Q: The target is a DNA-binding protein from Actinomycetes, and the binder is a 73-residue minibinder.

Target sequence: MSTSRTLDTNRVSKREFVQRFARRGGISVGAAQTAYNAMIDELVDLVSRGNTVTLTNFGKFYPQTHKGHRVQFSKDEGSGEVDDYTVLKFSATREVNKRVKVND

Starting binder: DNNGLSPSDRAILRSRRELLAQLERIASNLRAELARLRASGASEREIREVESLLFMTELFIFIVEEIIRRMES

A model of the two together, with the target as the first chain:
């Protein structure tokens, strides 16, 4: 148990994540790091191209296109003209929402 | 700094930060659930299910962080 450097925060570090990935997969940390890097690059590319990425029993990441409008809020001083743009959204499954419900 | 970002780019960045916050809250809730399951002696199957959800959430947190980083660089 040499994970004394692991943070107690709500977040797992990238290094800790890769170590857990290696253990779960029964592979070396080096192999896990290589697979992690490739997976990150591929998922970033897929999402950036506007693909929906669906994860069974978890949810989906999907693009949502916003029509060009003035992005001029009554209190904002910024320029108001915006071309169409696409944002990334996430929708969890009902099953995930039930599990993340923390009722003490 | 954001002096080079268009209005649409600023809106996209805000939306990505909001998505990151959403995922971080999900991860926090899953960690709390996992801790409770382990403390109560829950089945290995229940624990694995929550661990898998947390693993996926953490992965996508890293993805959204990378997307934000590429936009700011």
């Amino acid at each position: 148990m040499s994970t004394s450097r692991t943070l107690d925060t709500n977040r797992v570090s990238k290094r800790e994540f890769v170590q857990r990935f290696a253990r779960r997969g029964g592979i070396s940390v080096g192999a896990a790091q290589t697979a992690y890097n490739a997976m990150i690059d591929e998922l970033v590319d897929l999402v950036s191209r506007g693909n929906t990425v669906t994860l069974t029993n978890f949810g989906k990441f999907y693009p949502q296109t916003h029509k060009g409008h003035r992005v001029q809020f009554s209190k904002d001083e910024g320029s108001g003209e915006v071309d169409d743009y696409t944002v990334l959204k996430f929708s969890a499954t009902r099953e995930v929402n039930k599990r993340v419900k923390v009722n003490d | 700094d954001n002096n080079g970002l268009s209005p649409s780019d600023r809106a996209i960045l805000r939306s990505r930060r909001e998505l990151l916050a959403q995922l971080e809250r999900i991860a926090s809730n899953l960690r709390a659930e996992l801790a409770r399951l382990r403390a109560s002696g829950a089945s290995e199957r229940e624990i694995r299910e929550v661990e898998s959800l947390l693993f996926m959430t953490e992965l996508f947190i890293f993805i959204v962080e990378e997307i934000i980083r590429r936009m700011e660089s």

What is the site like?

A: It spans target helices, strands and loops, mixing nonpolar side chains with charged ones. Binder helix 1 runs along target Y85, V87, F90 and V100, while helix 2 meets target F17, M39, V44 and F58. Every structure and binding effect described here is computed, and none is measured.

Q: The starting binder is the current lead. What do its mutations I12K and F60H do in trial 1?

A: They are expected to hurt badly. In the current lead, I12 on helix 1 rests against target Y85, and F60 on helix 2 against target L55 and F61. The variant has no reliable bound structure. Both mutations put polar groups at hydrophobic contacts, a plausible cause, but their effects cannot be separated.

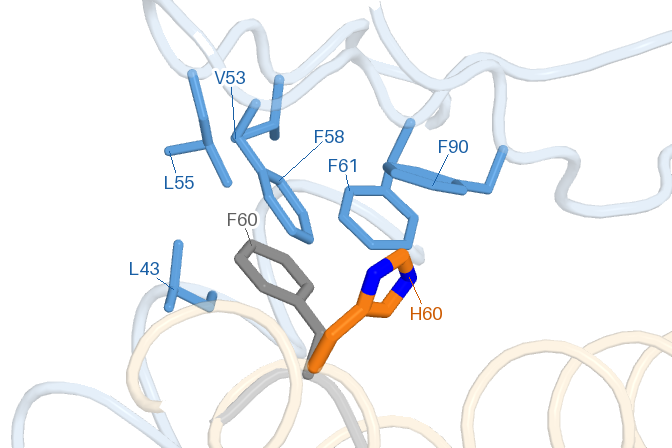
Binder F60H laid onto the earlier pose near target L55, F58 and F61, with the old side chain gray, the new one orange and target residues blue. Only one of the repeated predictions is pictured each time, with dashes for its possible hydrogen bonds; the text goes by what most predictions agree on, which may be fewer bonds.

Q: Trial 2 puts I12V and F60V at the same positions. How does that fare?

A: This pair is also expected to hurt a great deal, and the binder cannot be placed with confidence. Valine is nonpolar, but it is one carbon smaller than isoleucine and much smaller than phenylalanine. Hydrophobic character alone seems insufficient, and at least one position probably needs the original reach or shape.

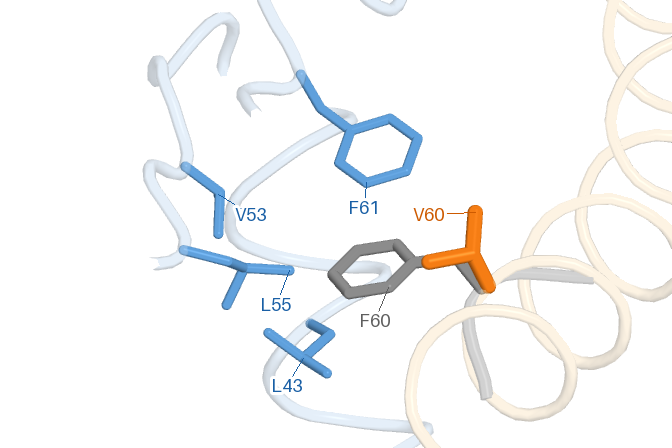
Binder F60V overlaid on the earlier pose, beside target L43, L55 and F61.

Q: What about R36K in trial 3?

A: It is expected to make little difference, so the current lead stays. R36 on helix 1 only grazes target V102 and D104, and the lysine finds no lasting partner. Exchanging positive side chains at the fringe apparently disturbs little.

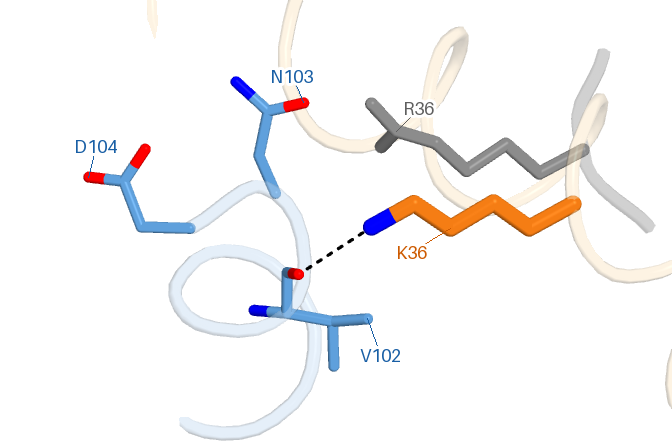
Binder R36K near target V102, N103 and D104.

Q: And L23F in trial 4?

A: That mutation is expected to help, and the variant becomes the current lead. L23 on helix 1 touches target F61 and F90; phenylalanine keeps both and also reaches target F58. The larger ring probably fills this aromatic cluster better. Elsewhere, binder L59 gains target Y36 and binder F60 gains target L43, while binder E24 loses its salt bridge to target R11 and binder E66 leaves target V44.

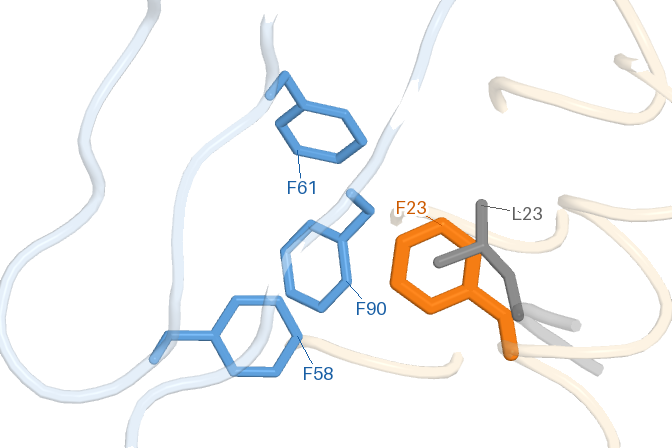
Binder L23F among target F58, F61 and F90.

Q: Trial 5 is Q22E. What happens?

A: It is expected to hurt. Q22 on helix 1 hydrogen-bonds to the backbone of target F90, whereas glutamate holds no stable contact. Glutamine's amide can donate a hydrogen bond and a carboxylate cannot, which may be the reason. Binder F23 also loses target F58 and binder F60 loses target L43, although binder L53 picks up target F58.

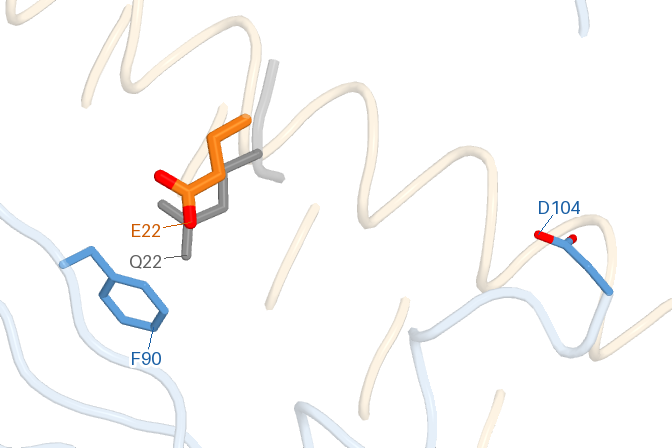
Binder Q22E near target F90 and D104.

Q: How do F23L and F62L fare in trial 6?

A: Together they are expected to hurt. Returning position 23 to leucine gives up target F58. On helix 2, F62 touches target S13, K14, F17 and Y36, of which leucine keeps only K14 and F17. Binder E24 regains its salt bridge to target R11, among other shifts. Trial 4 suggests that losing the ring at 23 contributes, but the share of F62L is unknown.

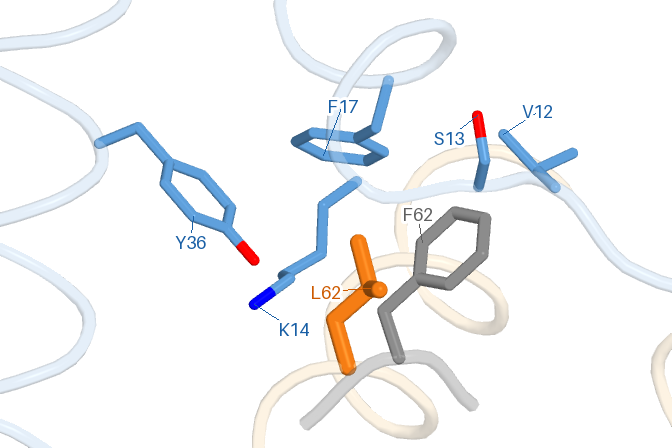
Binder F62L beside target S13, K14, F17 and Y36.

Q: What comes of L19I and E66I in trial 7?

A: They are expected to hurt severely. L19 on helix 1 sits against target L88 and F90, while E66 on helix 2 just brushes target K14 and I40. The variant gives no trustworthy pose from which to read new contacts. Isoleucine branches close to the backbone, which might fit poorly at either helical position.

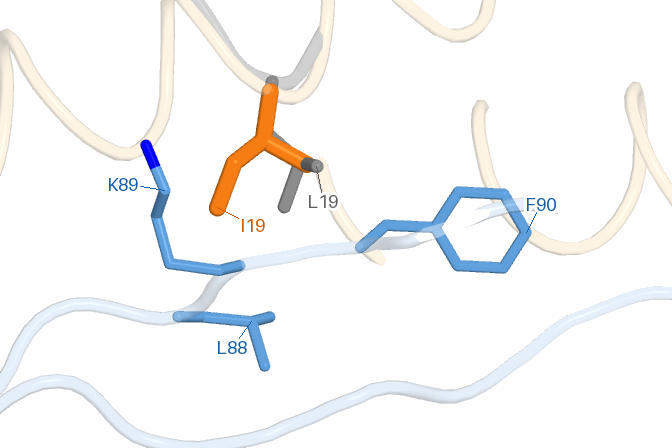
Binder L19I superimposed on the earlier pose, near target L88, K89 and F90.

Q: Trial 8 combines S8D and F62D. What is the prediction?

A: The combination is expected to hurt greatly. S8 on helix 1 lies against target Y85, and F62 covers the patch around target F17 and Y36. No dependable complex emerges. Aspartate is costly to strip of water, so placing it against either aromatic surface could be responsible.

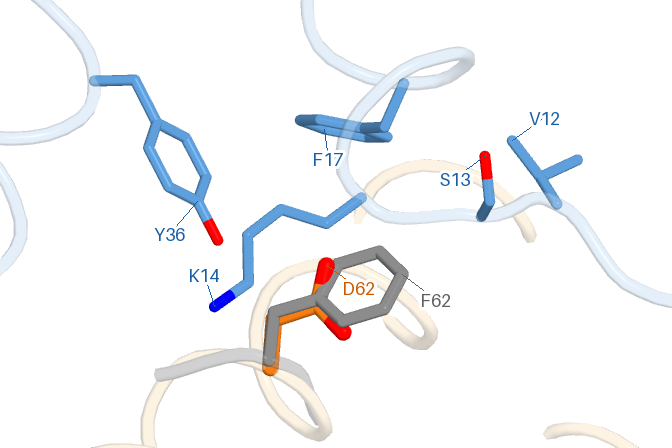
Binder F62D laid onto the earlier pose, near target K14, F17 and Y36.

Q: And trial 9, with N29W and M56Y?

A: These are expected to hurt. N29 on helix 1 touches target V100 and hydrogen-bonds to its backbone; tryptophan does the same and adds target R99 and N103. On helix 2, tyrosine at 56 meets target F58 as methionine does. However, target R99 loses its salt bridge with binder E49 and its packing with binder V50. The tryptophan may crowd out useful partners, though the tyrosine could also be at fault.

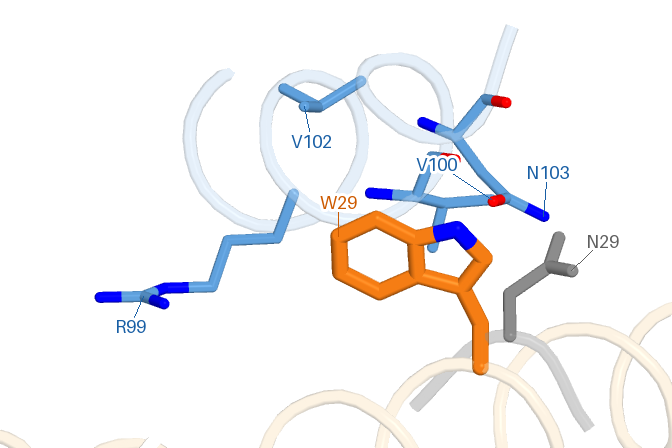
Binder N29W beside target R99, V100 and N103.

Q: What do L30W and E49V do in trial 10?

A: They are expected to hurt by a wide margin. L30 on helix 1 contacts target V100, and tryptophan extends to target V96 and R99 as well. On helix 2, valine cannot replace the salt bridge from E49 to target R99 and scarcely reaches that residue. Binder V50 and L53 also lose target R99 and V96, respectively. The added bulk apparently fails to repay what helix 2 gives up.

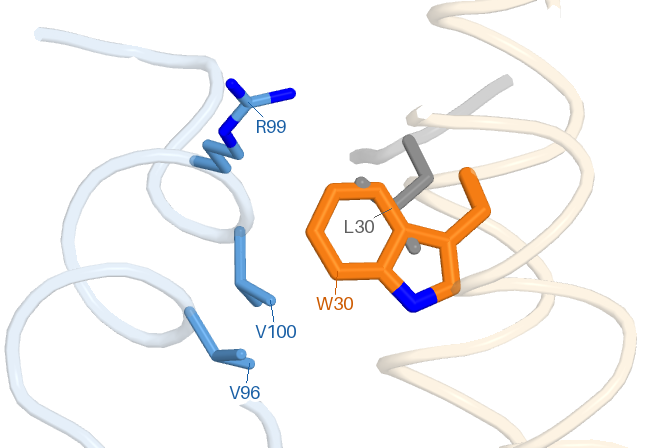
Binder L30W with target V96, R99 and V100.

Q: Trial 11 brings Q22K and R70I. How does it go?

A: This variant is expected to hurt binding badly, and its placement is uncertain. The mutations replace two polar partners: Q22, which bonds to the backbone of target F90, and R70 on helix 2, which forms a salt bridge with target D41. Either loss could matter.

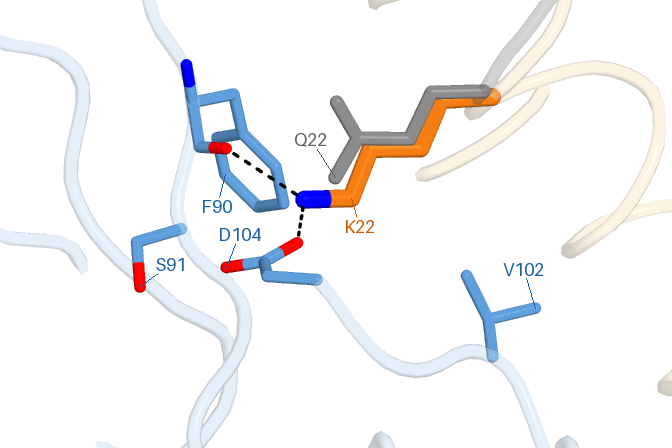
Binder Q22K near target F90, S91 and D104.

Q: What about L19I with I26T in trial 12?

A: The two are expected to hurt a great deal. Isoleucine at 19 keeps target L88 but trades target F90 for K89. Further along helix 1, I26 lightly touches target F90 and V100, and threonine grazes only the latter. Binder Q22 loses its hydrogen bond to target F90, while binder S15 gains one to the backbone of target L88. Despite some new contacts, the weakened hold around target F90 seems costly.

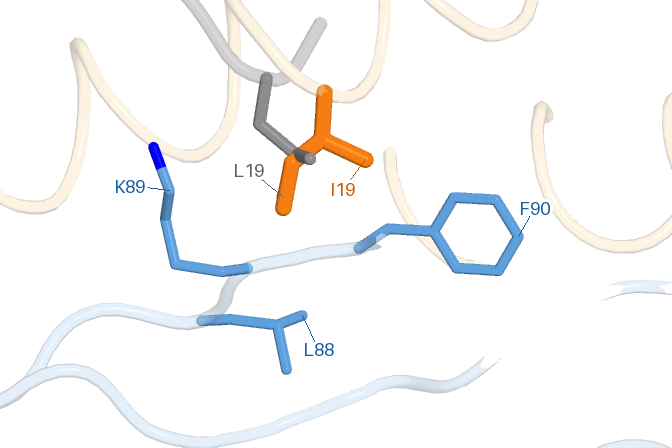
Binder L19I alongside target L88, K89 and F90.

Q: Trial 13 is E58D. What does it do?

A: It is expected to leave binding about the same, and it is not carried forward. E58 on helix 2 has no persistent contact in the current lead, while the shorter aspartate touches target F17. A charged group against a ring probably offers little.

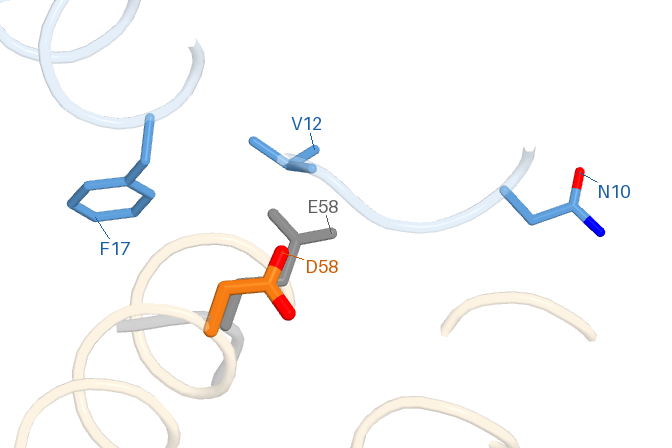
Binder E58D near target N10, V12 and F17.

Q: And F23L with L59E in trial 14?

A: That pairing is expected to hurt severely, with no credible bound arrangement. It removes the ring at 23 and puts a charge where L59 on helix 2 meets target F17, Y36 and M39. Burying glutamate in that largely nonpolar patch plausibly adds to the cost of F23L.

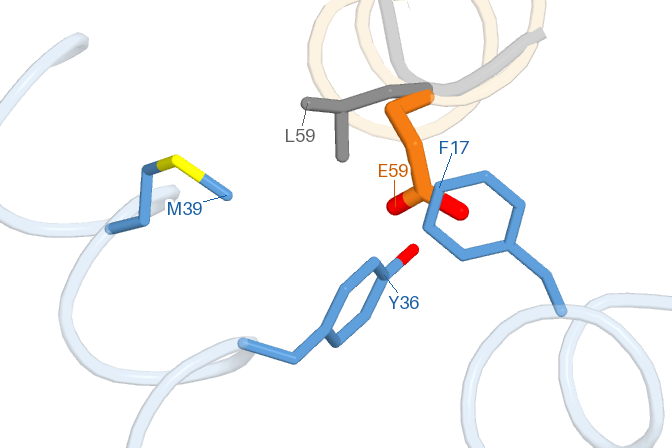
Binder L59E overlaid on the earlier pose, among target F17, Y36 and M39.

Q: What does T57Q do in trial 15?

A: On its own, it is expected to hurt greatly. T57 on helix 2 only skims target F58, yet the variant cannot be positioned reliably. The contacts do not explain this; there may be too little room for a longer polar side chain.

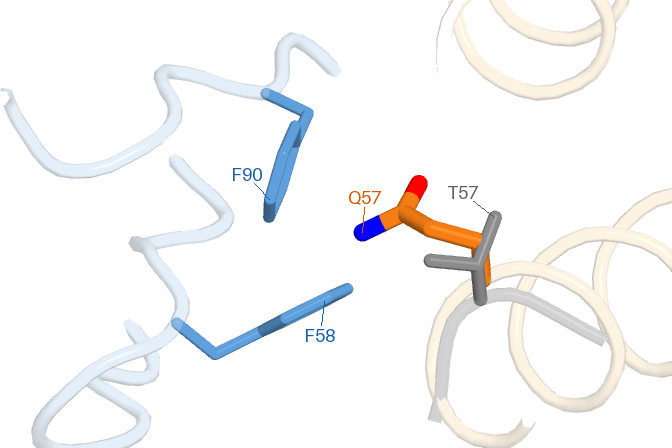
Binder T57Q superimposed on the earlier pose, near target F58 and F90.

Q: Trial 16 pairs L53F with F62L. What follows?

A: The pair is expected to help, and both mutations join F23 in the current lead. L53 on helix 2 touches only target V96, whereas phenylalanine spans target E95, V96 and R99. Leucine at 62 here retains target S13, K14, F17 and Y36. Binder E46 gains target R99, and binder F55 loses target F21. The ring at 53, which can lie along the carbon stems of charged side chains, is a plausible source of the gain, but neither mutation is tested alone.

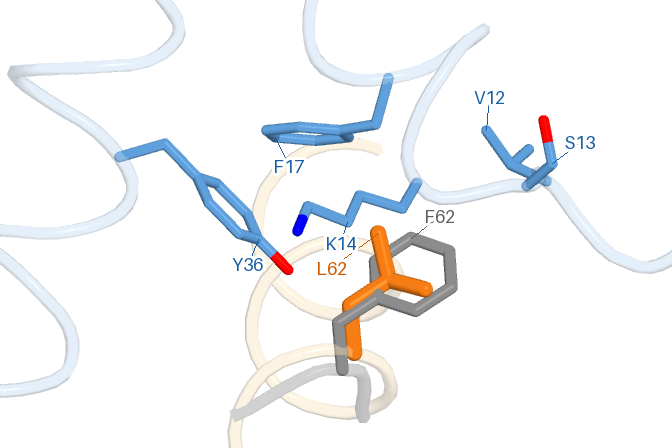
Binder F62L with target S13, K14, F17 and Y36.

Q: How about I12T and F53I in trial 17?

A: They are expected to hurt badly, and no convincing pose remains. Threonine offers target Y85 less nonpolar surface than I12 does, and isoleucine lacks the broad face that F53 lays across target E95, V96 and R99. Either change, or both, could account for it.

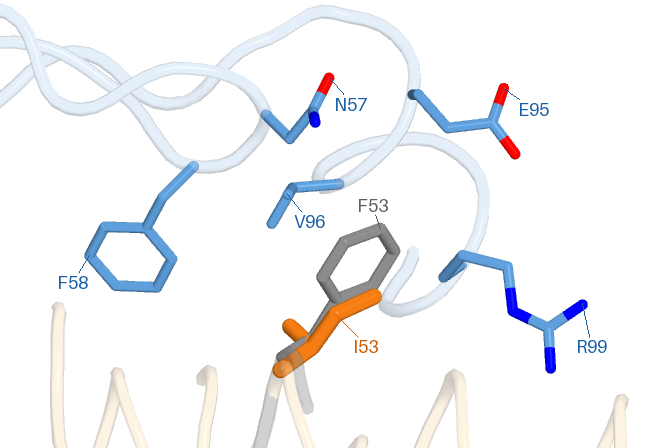
Binder F53I near target E95, V96 and R99.

Q: What do L59G and I67L do in trial 18?

A: They are expected to help, and the current lead takes on both. Glycine gives up the packing of L59 against target F17, Y36 and M39, only brushing the first two. Further along helix 2, leucine at 67 keeps isoleucine's contact with target V44. Meanwhile binder F55, F60 and I63 gain target F21, M39 and Y36, respectively. Removing a side chain may let the helix settle closer, which glutamate at 59 would not allow. Leucine also suits helices better than isoleucine, so the credit is unresolved.

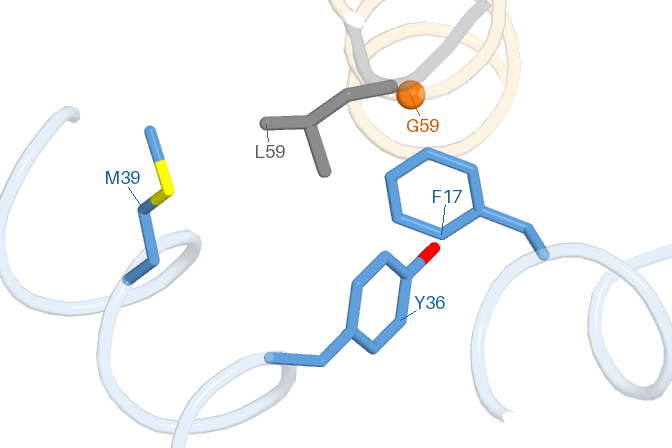
Binder L59G beside target F17, Y36 and M39.

Q: Which design is best overall?

A: The one from trial 18, carrying L23F, L53F, L59G, F62L and I67L. It is predicted to bind far better than the start, with a confidently modelled interface.

Final binder: DNNGLSPSDRAILRSRRELLAQFERIASNLRAELARLRASGASEREIREVESFLFMTEGFILIVEELIRRMES

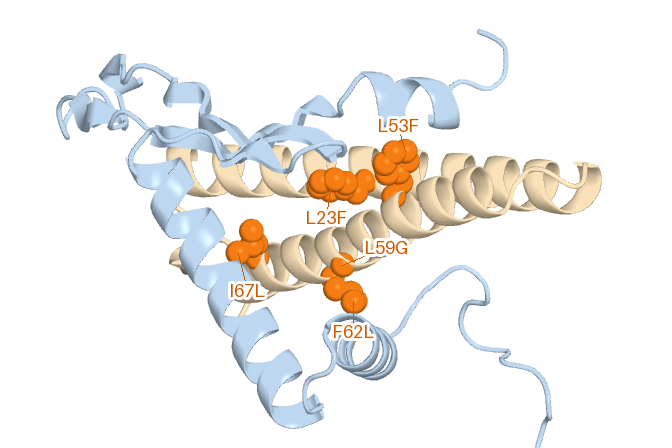
The whole final complex, with the target pale blue, the binder pale orange and side chains that differ from the start as orange spheres.

Q: What does this target want from a binder?

A: The predictions favor an aromatic core, with binder F23 and F60 against target F58 and F61, and binder F53 over target V96. Around it they favor nonpolar side chains: isoleucine at binder position 12, and leucine at 19, 62 and 67. Position 59 can be as small as glycine, at least alongside L67. The favored polar links are binder Q22 to the backbone of target F90, binder E49 to target R99, and binder R70 to target D41.

They disfavor glutamate at binder position 22 and glutamine at 57. Less certainly, since these mutations come in pairs, they argue against smaller or polar residues at 12 and 60, negative charge at 59 and 62, isoleucine at 19 and 53, and tryptophan at 29 or 30, where extra contacts accompany weaker predicted binding.